# Varying a nanobody against YedF

The target is YedF, a bacterial selenium metabolism protein, and the sequence used here may be just one domain of it. The site is a largely helical surface with adjoining loop residues. All structures and effects on binding described here are computed, not measured.

Target sequence: MSKKYDVVIKSTGMGSGEQELSDNLMKGFIHTLAQKEHLPEHIIFYGEGVKYTAKGSEALEDLKELELRGVKILSCGICVDYYDLTDYLKVGGLTTMSEVIDILSNSELVVEP

Starting nanobody: EVQLVESGGGLVQPGGSLRLSCAASGFIFAFSYMSWVRQAPGKGLEWIGTIKMRGSAYYNPSLKSLVTISRDNSKNTLYLQMNSLRAEDTATYYCAADDMSDYFDGGESIIYWGQGTTVTVSS

Structure prediction before any mutation:
């Protein structure tokens, strides 16, 4: 009885407060997600969240595992370019505002940690 | 309608400095790469430099020590600071905008040009 769902990661931190705590919570969310049996169809990164898909991210191994298991890892192209990460993307591919709108507006459930 | 309007040109003496401005409207300035290009009388176009969305800039190596490009996204304005001007810097100076939002949406990159402002370096 599992709904199809999509995940949006829009920042480096999960929640507000101490940045060290909220960043570690987001890393923990991704790590735990990679161990679940019921996976999202897409994980969409935008804003500062795109840093998770780039070189140096502690989440890269978990995201690569998710990709190997069929999850579509998508990073906002404008955001990636904005942070000068275009040549450093290490997992997934780029997406556009139009594609993001299509995915989210047709999603059965959007999870936003 | 996209508009790019350069200003700040004029007559300046050799060794002098000048700051050009380019006012932008009709597109999301913050999601653009902006460039300065110049054309000396009777010559072709010469690229001066390009500035990315967050203000990181790269330059024509032959001009790098003489120019600084900056932007203020809150004012939709691009700037060119020129120092130690020489007679060969006499030219019409154009700003150009490359709207990056269409590039990532599967569309072609669209480049918009201003009308130019004239700089004359003369004694």
């Amino acid at each position: 009885m599992s709904k199809k769902y999509d995940v949006v990661i829009k920042s480096t931190g999960m929640g507000s407060g101490e940045q060290e705590l909220s960043d570690n919570l987001m890393k923990g969310f991704i790590h735990t997600l990679a161990q679940k049996e019921h996976l999202p169809e897409h994980i969409i990164f935008y804003g500062e969240g795109v840093k998770y898909t780039a070189k140096g991210s502690e989440a890269l191994e978990d995201l690569k595992e998710l990709e190997l298991r069929g999850v579509k890892i998508l990073s906002c192209g404008i955001c990636v370019d904005y942070y000068d990460l275009t040549d450093y993307l290490k997992v997934g591919g780029l997406t556009t505002m139009s594609e993001v709108i299509d995915i989210l507006s047709n999603s059965e459930l959007v999870v936003e940690p | 309608e996209v508009q790019l309007v350069e200003s700040g040109g004029g007559l300046v003496q050799p060794g002098g400095s000048l700051r050009l401005s380019c006012a932008a409207s009709g597109f999301i300035f913050a999601f653009s790469y902006m460039s300065w290009v110049r054309q000396a009388p009777g010559k072709g176009l010469e690229w001066i430099g390009t500035i990315k969305m967050r203000g990181s800039a790269y330059y024509n190596p032959s001009l790098k020590s003489l120019v600084t490009i900056s932007r203020d996204n809150s004012k939709n304005t691009l700037y060119l600071q020129m120092n130690s001007l020489r007679a060969e810097d006499t030219a019409t100076y154009y700003c150009a905008a490359d709207d990056m939002s269409d590039y990532f949406d599967g569309g072609e990159s669209i480049i918009y040009w201003g009308q130019g402002t004239t700089v004359t370096v003369s004694s």

On the target, Gly77, Ile78, Asp81, Tyr82, Tyr83, Met97 and Ser98 lie in helices, while Asp84 and Thr96 lie in loops. Numbering runs sequentially along each chain and follows no antibody scheme. The nanobody's binding loops are CDR1, CDR2 and CDR3. Each trial is made from, and compared with, the parent sequence, meaning the best design so far.

## Trial 1: serine 56 to arginine

Changing serine 56 to arginine in CDR2 is predicted to improve binding. The starting nanobody cannot be placed reliably on the target, whereas the variant can, with Arg56 grazing target Asp84. A positive charge near this acid may help, although the contact is marginal. Arg56 joins the parent sequence.

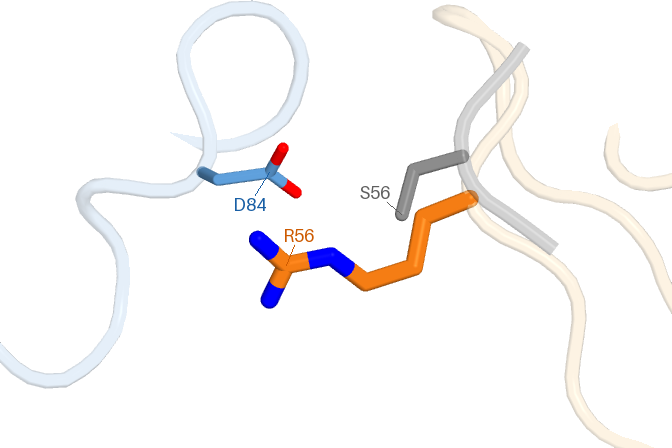
Serine 56 to arginine beside target Asp84, with the old side chain gray, the new one orange and the target blue. Only one of the repeated predictions is pictured each time, with dashes for its possible hydrogen bonds; the description keeps to bonds found in a majority of the models.

## Trial 2: serine 101 to alanine

In CDR3, serine 101 to alanine is predicted to be harmless. Either residue only brushes target Ile78, so the hydroxyl appears to contribute little. With no gain, the parent sequence keeps serine.

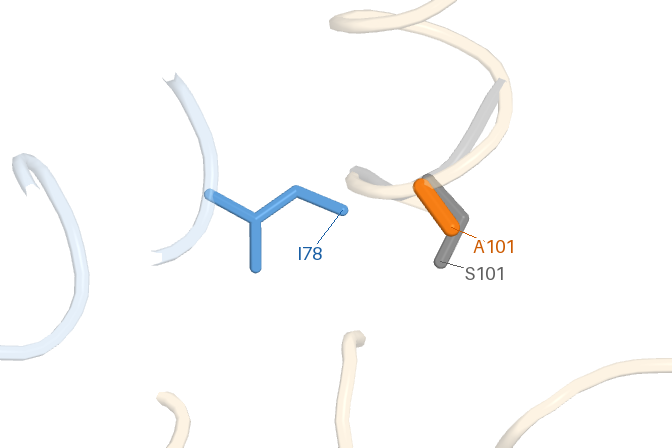
Serine 101 to alanine beside target Ile78.

## Trial 3: phenylalanine 31 to tyrosine

The CDR1 substitution of phenylalanine 31 to tyrosine is predicted to impair binding severely. Phe31 rests against target Ile78, but with tyrosine the nanobody's placement becomes uncertain. The added hydroxyl may be too polar or too bulky for this hydrophobic contact. Phe31 stays.

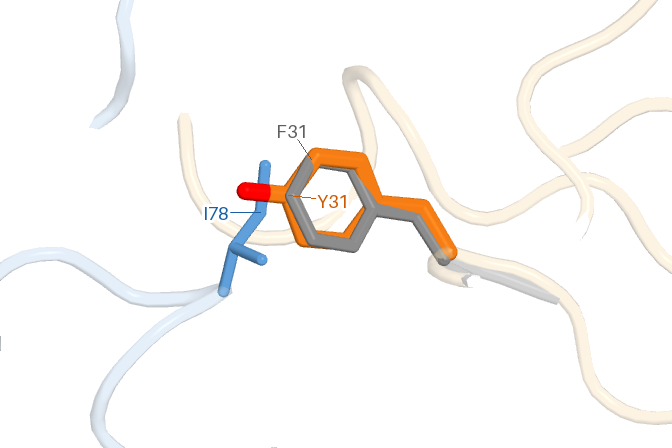
Phenylalanine 31 to tyrosine near target Ile78, with the variant laid onto the earlier design's pose.

## Trial 4: aspartate 99 to threonine

Changing aspartate 99 to threonine in CDR3 is predicted to improve binding greatly. Neither residue makes a lasting contact with the target, but the loop's other contacts shift. Binder Tyr103 now lies against target Gly77 and Ile78 and hydrogen-bonds to target Asp81. Binder Phe104 leaves target Gly77 and Asp81, and binder Asp105 loses its hydrogen bond to the backbone of target Ser98.

The benefit seems indirect: removing a charge may let the loop settle into a better arrangement. Thr99 is carried forward.

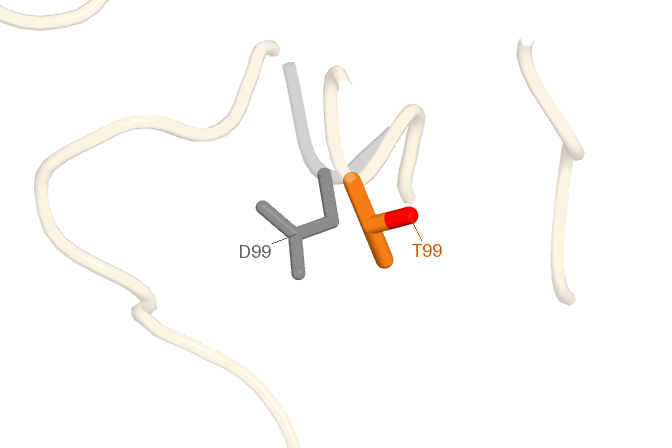
Aspartate 99 to threonine, with no target residue close enough to draw.

## Trial 5: phenylalanine 31 to valine and aspartate 102 to threonine

Together, phenylalanine 31 to valine and aspartate 102 to threonine are predicted to leave binding about the same. Valine preserves the packing against target Ile78, and CDR3 position 102 still skims target Thr96. Given the tyrosine result, position 31 seems to need nonpolar character more than a ring. Neither substitution is kept.

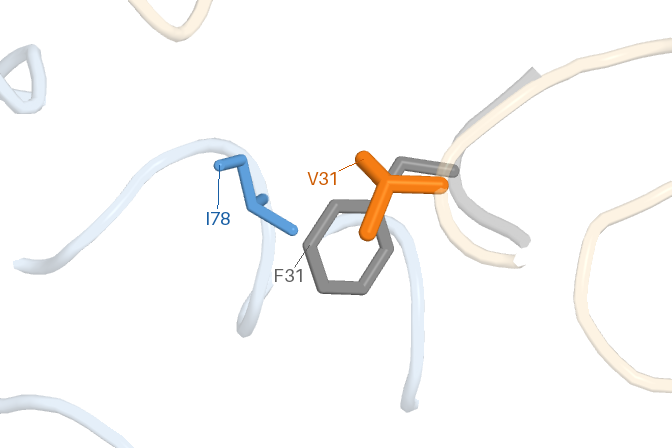
Phenylalanine 31 to valine beside target Ile78.

## Trial 6: arginine 54 to lysine

Little change in binding is predicted for arginine 54 to lysine in CDR2. Both long, positively charged side chains lie against target Tyr82, so they appear interchangeable here. Arg54 remains.

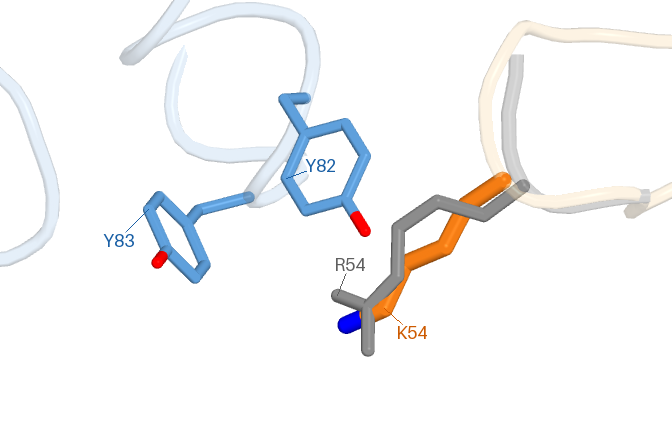
Arginine 54 to lysine near target Tyr82 and Tyr83.

## Trial 7: methionine 53 to phenylalanine and tyrosine 103 to valine

Pairing methionine 53 to phenylalanine in CDR2 with tyrosine 103 to valine in CDR3 is predicted to be very harmful. Phe53 keeps methionine's contacts with target Asp81 and Tyr82 and adds Ile78, while binder Lys52 gains a salt bridge to Asp81.

Val103 still meets target Gly77 and Ile78. However, it loses tyrosine's packing and hydrogen bond with target Asp81, along with a backbone hydrogen bond to target Met97. These losses plausibly outweigh the gains, though either substitution could be responsible. Both are dropped.

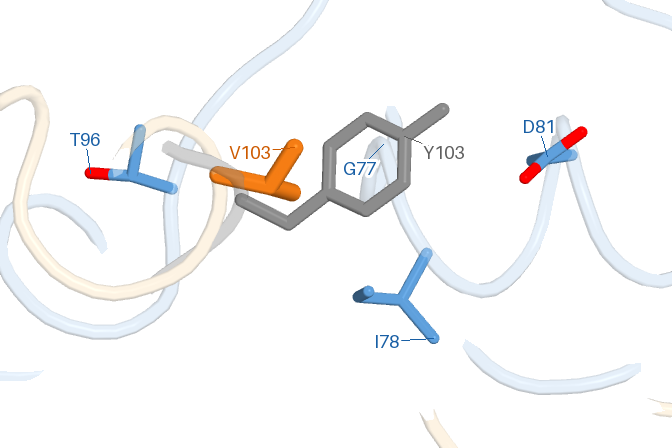
Tyrosine 103 to valine among target Gly77, Ile78, Asp81 and Thr96.

## Trial 8: arginine 54 to tyrosine

Changing arginine 54 to tyrosine is predicted to impair binding. Both residues press against target Tyr82, so the contacts do not explain the decline. A bulky, rigid ring may fit less comfortably than a flexible chain. The parent sequence is unchanged.

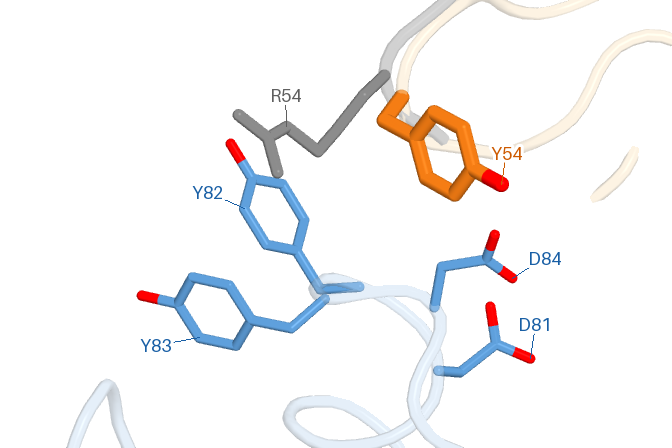
Arginine 54 to tyrosine near target Asp81, Tyr82, Tyr83 and Asp84.

## Trial 9: isoleucine 110 to glutamate

Isoleucine 110 to glutamate, late in CDR3, is predicted to be neutral. Neither side chain engages the target consistently, which probably explains why so different a residue is tolerated. Ile110 is retained.

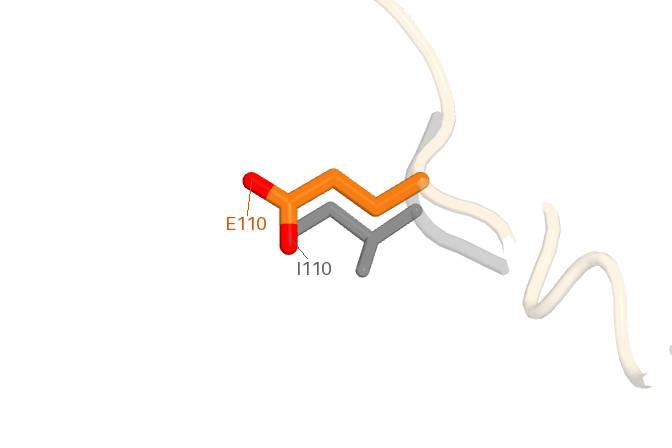
Isoleucine 110 to glutamate, with no target residue close enough to draw.

## Trial 10: tyrosine 33 to lysine

In CDR1, tyrosine 33 to lysine is predicted to be harmful. Tyr33 both leans on target Asp81 and hydrogen-bonds to it. Lysine forms a salt bridge instead, but binder Tyr103 loses its own hydrogen bond and packing with that aspartate. The charge pair apparently cannot replace what the tyrosines provide together, and Tyr33 stays.

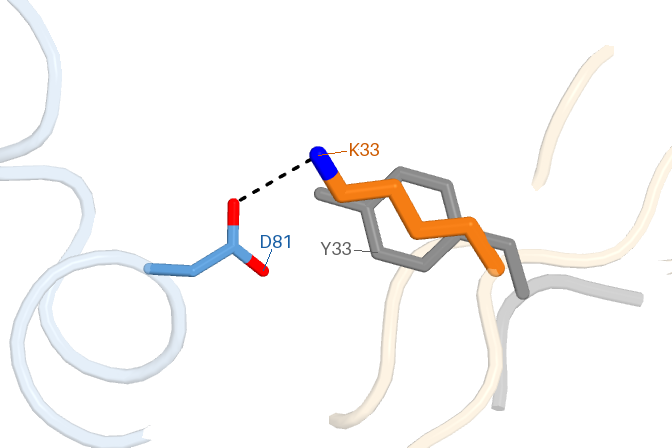
Tyrosine 33 to lysine beside target Asp81.

## Trial 11: aspartate 102 to asparagine and tyrosine 103 to valine

Combining aspartate 102 to asparagine with tyrosine 103 to valine is predicted to impair binding sharply. Position 102 keeps its glancing contact with target Thr96. Val103 retains the packing on target Ile78 and the backbone bond to Met97 but reaches neither Gly77 nor Asp81. Binder Met53 also slips off target Asp81.

Both variants containing Val103 fare badly, which points toward the missing tyrosine, although that substitution is never tested alone. The pair is discarded.

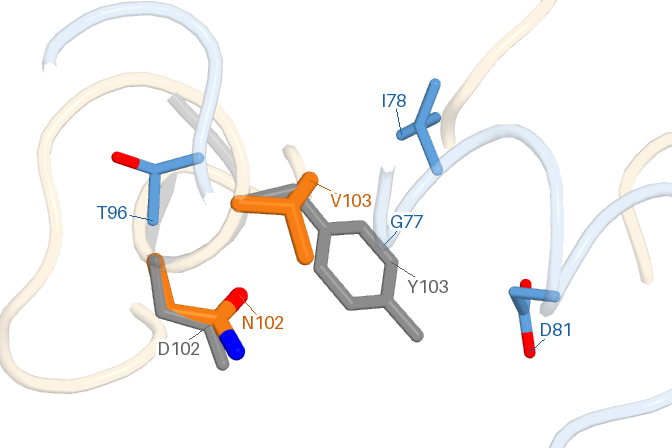
Tyrosine 103 to valine and aspartate 102 to asparagine near target Gly77, Ile78, Asp81 and Thr96.

## Trial 12: tyrosine 58 to aspartate

The CDR2 substitution of tyrosine 58 to aspartate is predicted to be harmless. Position 58 has no persistent target contact in either form. Binder Lys52 loses its salt bridge to target Asp84, suggesting that this bridge is dispensable. The parent sequence keeps Tyr58.

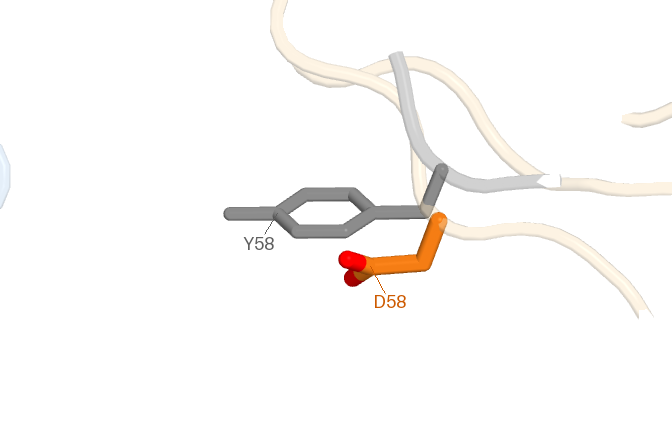
Tyrosine 58 to aspartate, with no target residue close enough to draw.

## Trial 13: arginine 54 to glycine

Binding is predicted to hold steady with arginine 54 to glycine. Packing against target Tyr82 dwindles to a light touch, while binder Lys52 gains a salt bridge to target Asp81 and a hydrogen bond to its backbone. These gains may offset the loss, or the arginine may simply contribute little. Glycine is not adopted.

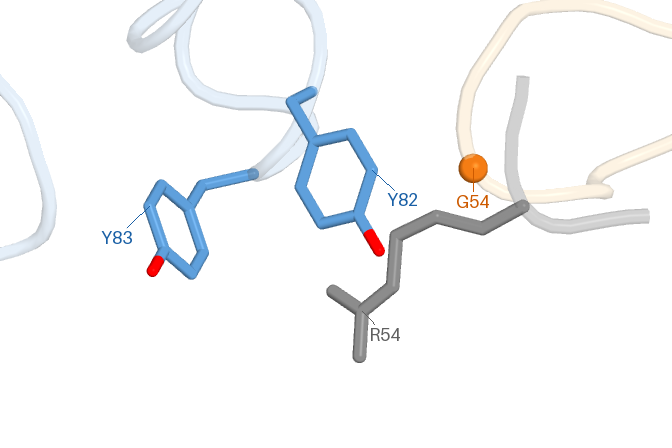
Arginine 54 to glycine near target Tyr82 and Tyr83.

## Trial 14: methionine 100 to phenylalanine

Changing methionine 100 to phenylalanine in CDR3 is predicted to impair binding. Each residue only grazes target Asp81, but in the variant, binder Met53 and Tyr103 no longer pack against that aspartate, and Tyr103 loses its hydrogen bond to it. The ring may push these neighbors out of position. Met100 stays.

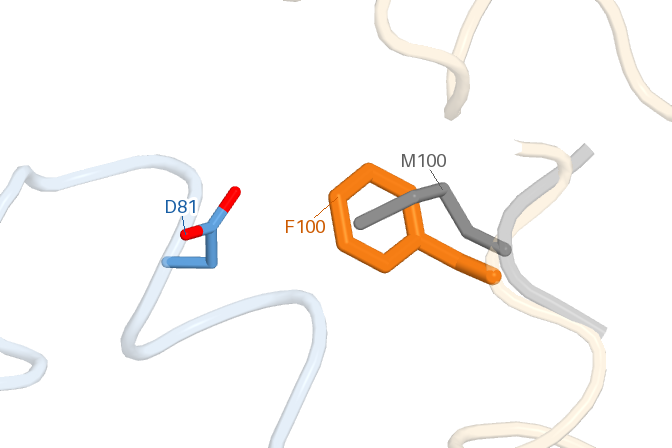
Methionine 100 to phenylalanine beside target Asp81.

## Trial 15: arginine 54 to proline and aspartate 102 to asparagine

Arginine 54 to proline, together with aspartate 102 to asparagine, is predicted to be very harmful. Pro54 gives up the contact with target Tyr82, position 102 still brushes target Thr96, and binder Arg56 gains a salt bridge to target Asp84.

Since glycine is tolerated at position 54, lost packing alone is an unlikely cause. Proline's constrained backbone may distort CDR2, though a contribution from Asn102 cannot be excluded. Neither is kept.

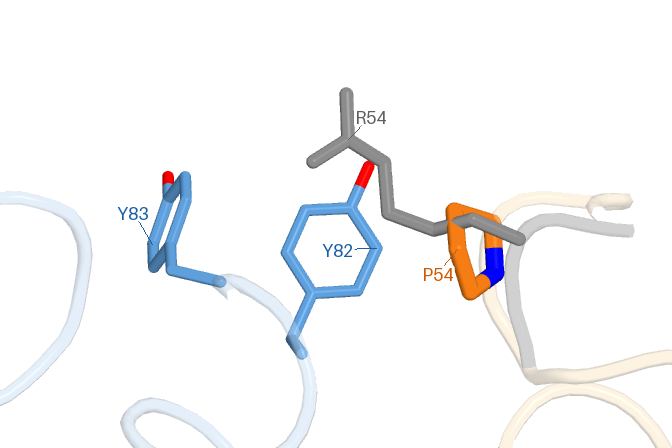
Arginine 54 to proline near target Tyr82 and Tyr83.

## Trial 16: methionine 53 to leucine and phenylalanine 104 to threonine

A large impairment of binding is predicted for methionine 53 to leucine with phenylalanine 104 to threonine. Leu53 holds on to target Tyr82 but not Asp81. In CDR3, Phe104 nestles against target Ile78 and Met97 and makes backbone hydrogen bonds with Met97 and Ser98. The small, polar threonine keeps only the bond to Ser98.

Binder Met100 gains packing against target Asp81, but binder Tyr103 loses its grip there. The effects of the substitutions cannot be separated, and both are dropped.

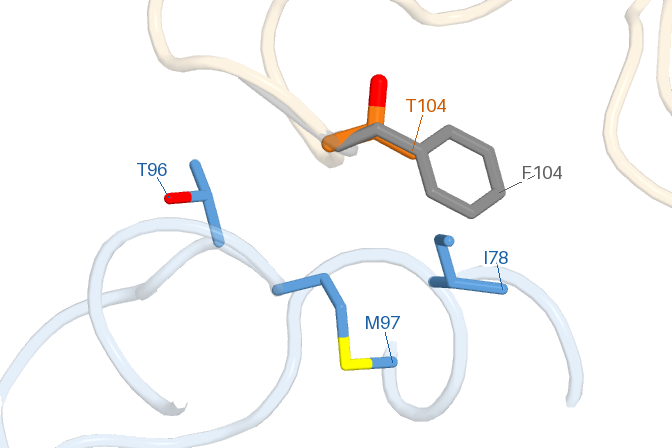
Phenylalanine 104 to threonine near target Ile78, Thr96 and Met97.

## Trial 17: phenylalanine 104 to threonine and glycine 106 to glutamine

Within CDR3, phenylalanine 104 to threonine plus glycine 106 to glutamine is predicted to be highly harmful. Thr104 loses phenylalanine's packing and backbone bonds and merely skims target Ser98. Gln106 loses glycine's faint contact with target Thr96. Binder Asp102 now meets target Ile78, while binder Tyr103 detaches from target Gly77 and Asp81.

Both Thr104 variants disturb Tyr103, suggesting that the phenylalanine helps seat the loop, although neither trial isolates it. The parent sequence stands.

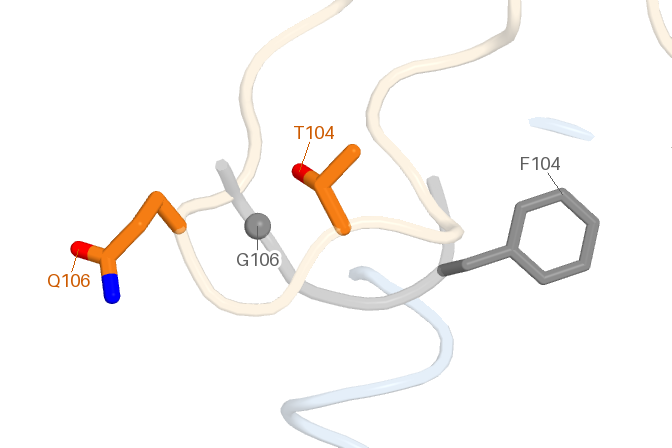
Phenylalanine 104 to threonine and glycine 106 to glutamine, with the old binder laid onto the new pose and no target residue close enough to draw.

## Trial 18: lysine 52 to arginine and methionine 100 to arginine

Changing lysine 52 to arginine in CDR2 and methionine 100 to arginine in CDR3 is predicted to be helpful. The salt bridge from position 52 moves from target Asp84 to Asp81, and position 100 goes from grazing Asp81 to forming a salt bridge with it. Arginine's reach and flat, charged tip suit a carboxylate, which may explain the gain, but neither substitution can be credited alone. Both are carried forward.

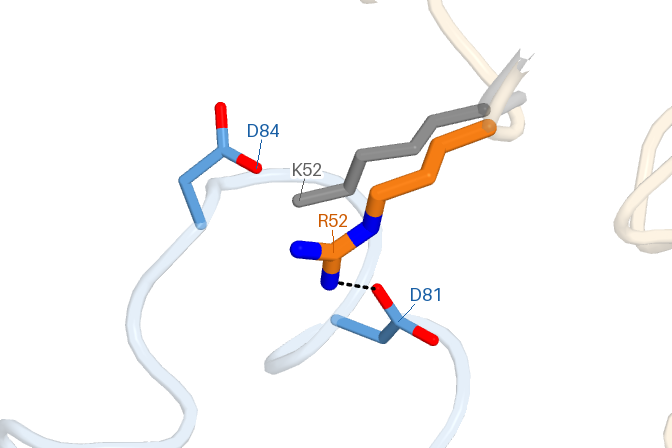
Lysine 52 to arginine near target Asp81 and Asp84.

## The resulting design

The best design combines serine 56 to arginine, aspartate 99 to threonine, lysine 52 to arginine and methionine 100 to arginine. It is predicted to bind far better than the starting nanobody, and its interface is modelled with confidence.

Final sequence: EVQLVESGGGLVQPGGSLRLSCAASGFIFAFSYMSWVRQAPGKGLEWIGTIRMRGRAYYNPSLKSLVTISRDNSKNTLYLQMNSLRAEDTATYYCAADTRSDYFDGGESIIYWGQGTTVTVSS

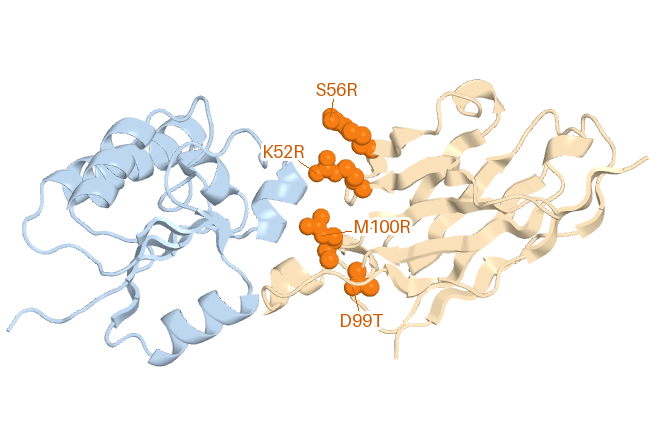
The whole final complex, with the target pale blue, the binder pale orange and side chains that differ from the start as orange spheres.

## What this target wants from a binder

The predictions favor surrounding target Asp81. Binder Tyr33 and Tyr103 supply rings for packing and hydrogen bonds, Arg52 and Arg100 supply salt bridges, and the flexible Met53 spans target Asp81 and Tyr82.

They also favor nonpolar cover for target Gly77, Ile78 and Met97. Binder Tyr103 and Phe104 provide it with aromatic rings while bonding to the target's backbone, and position 31 accepts phenylalanine or valine against Ile78. Away from these main contacts, threonine is preferred to aspartate at binder position 99, and arginine to serine at 56. Binder position 54 accepts arginine, lysine or glycine, and positions 58, 101 and 110 tolerate the substitutions tried.

In the binder, the predictions argue against tyrosine at 31 or 54, lysine at 33 and phenylalanine at 100. Paired trials also cast suspicion on proline at 54, valine at 103 and threonine at 104. Above all, they disfavor changes that pull binder Tyr103 away from target Asp81, even when a new contact forms elsewhere.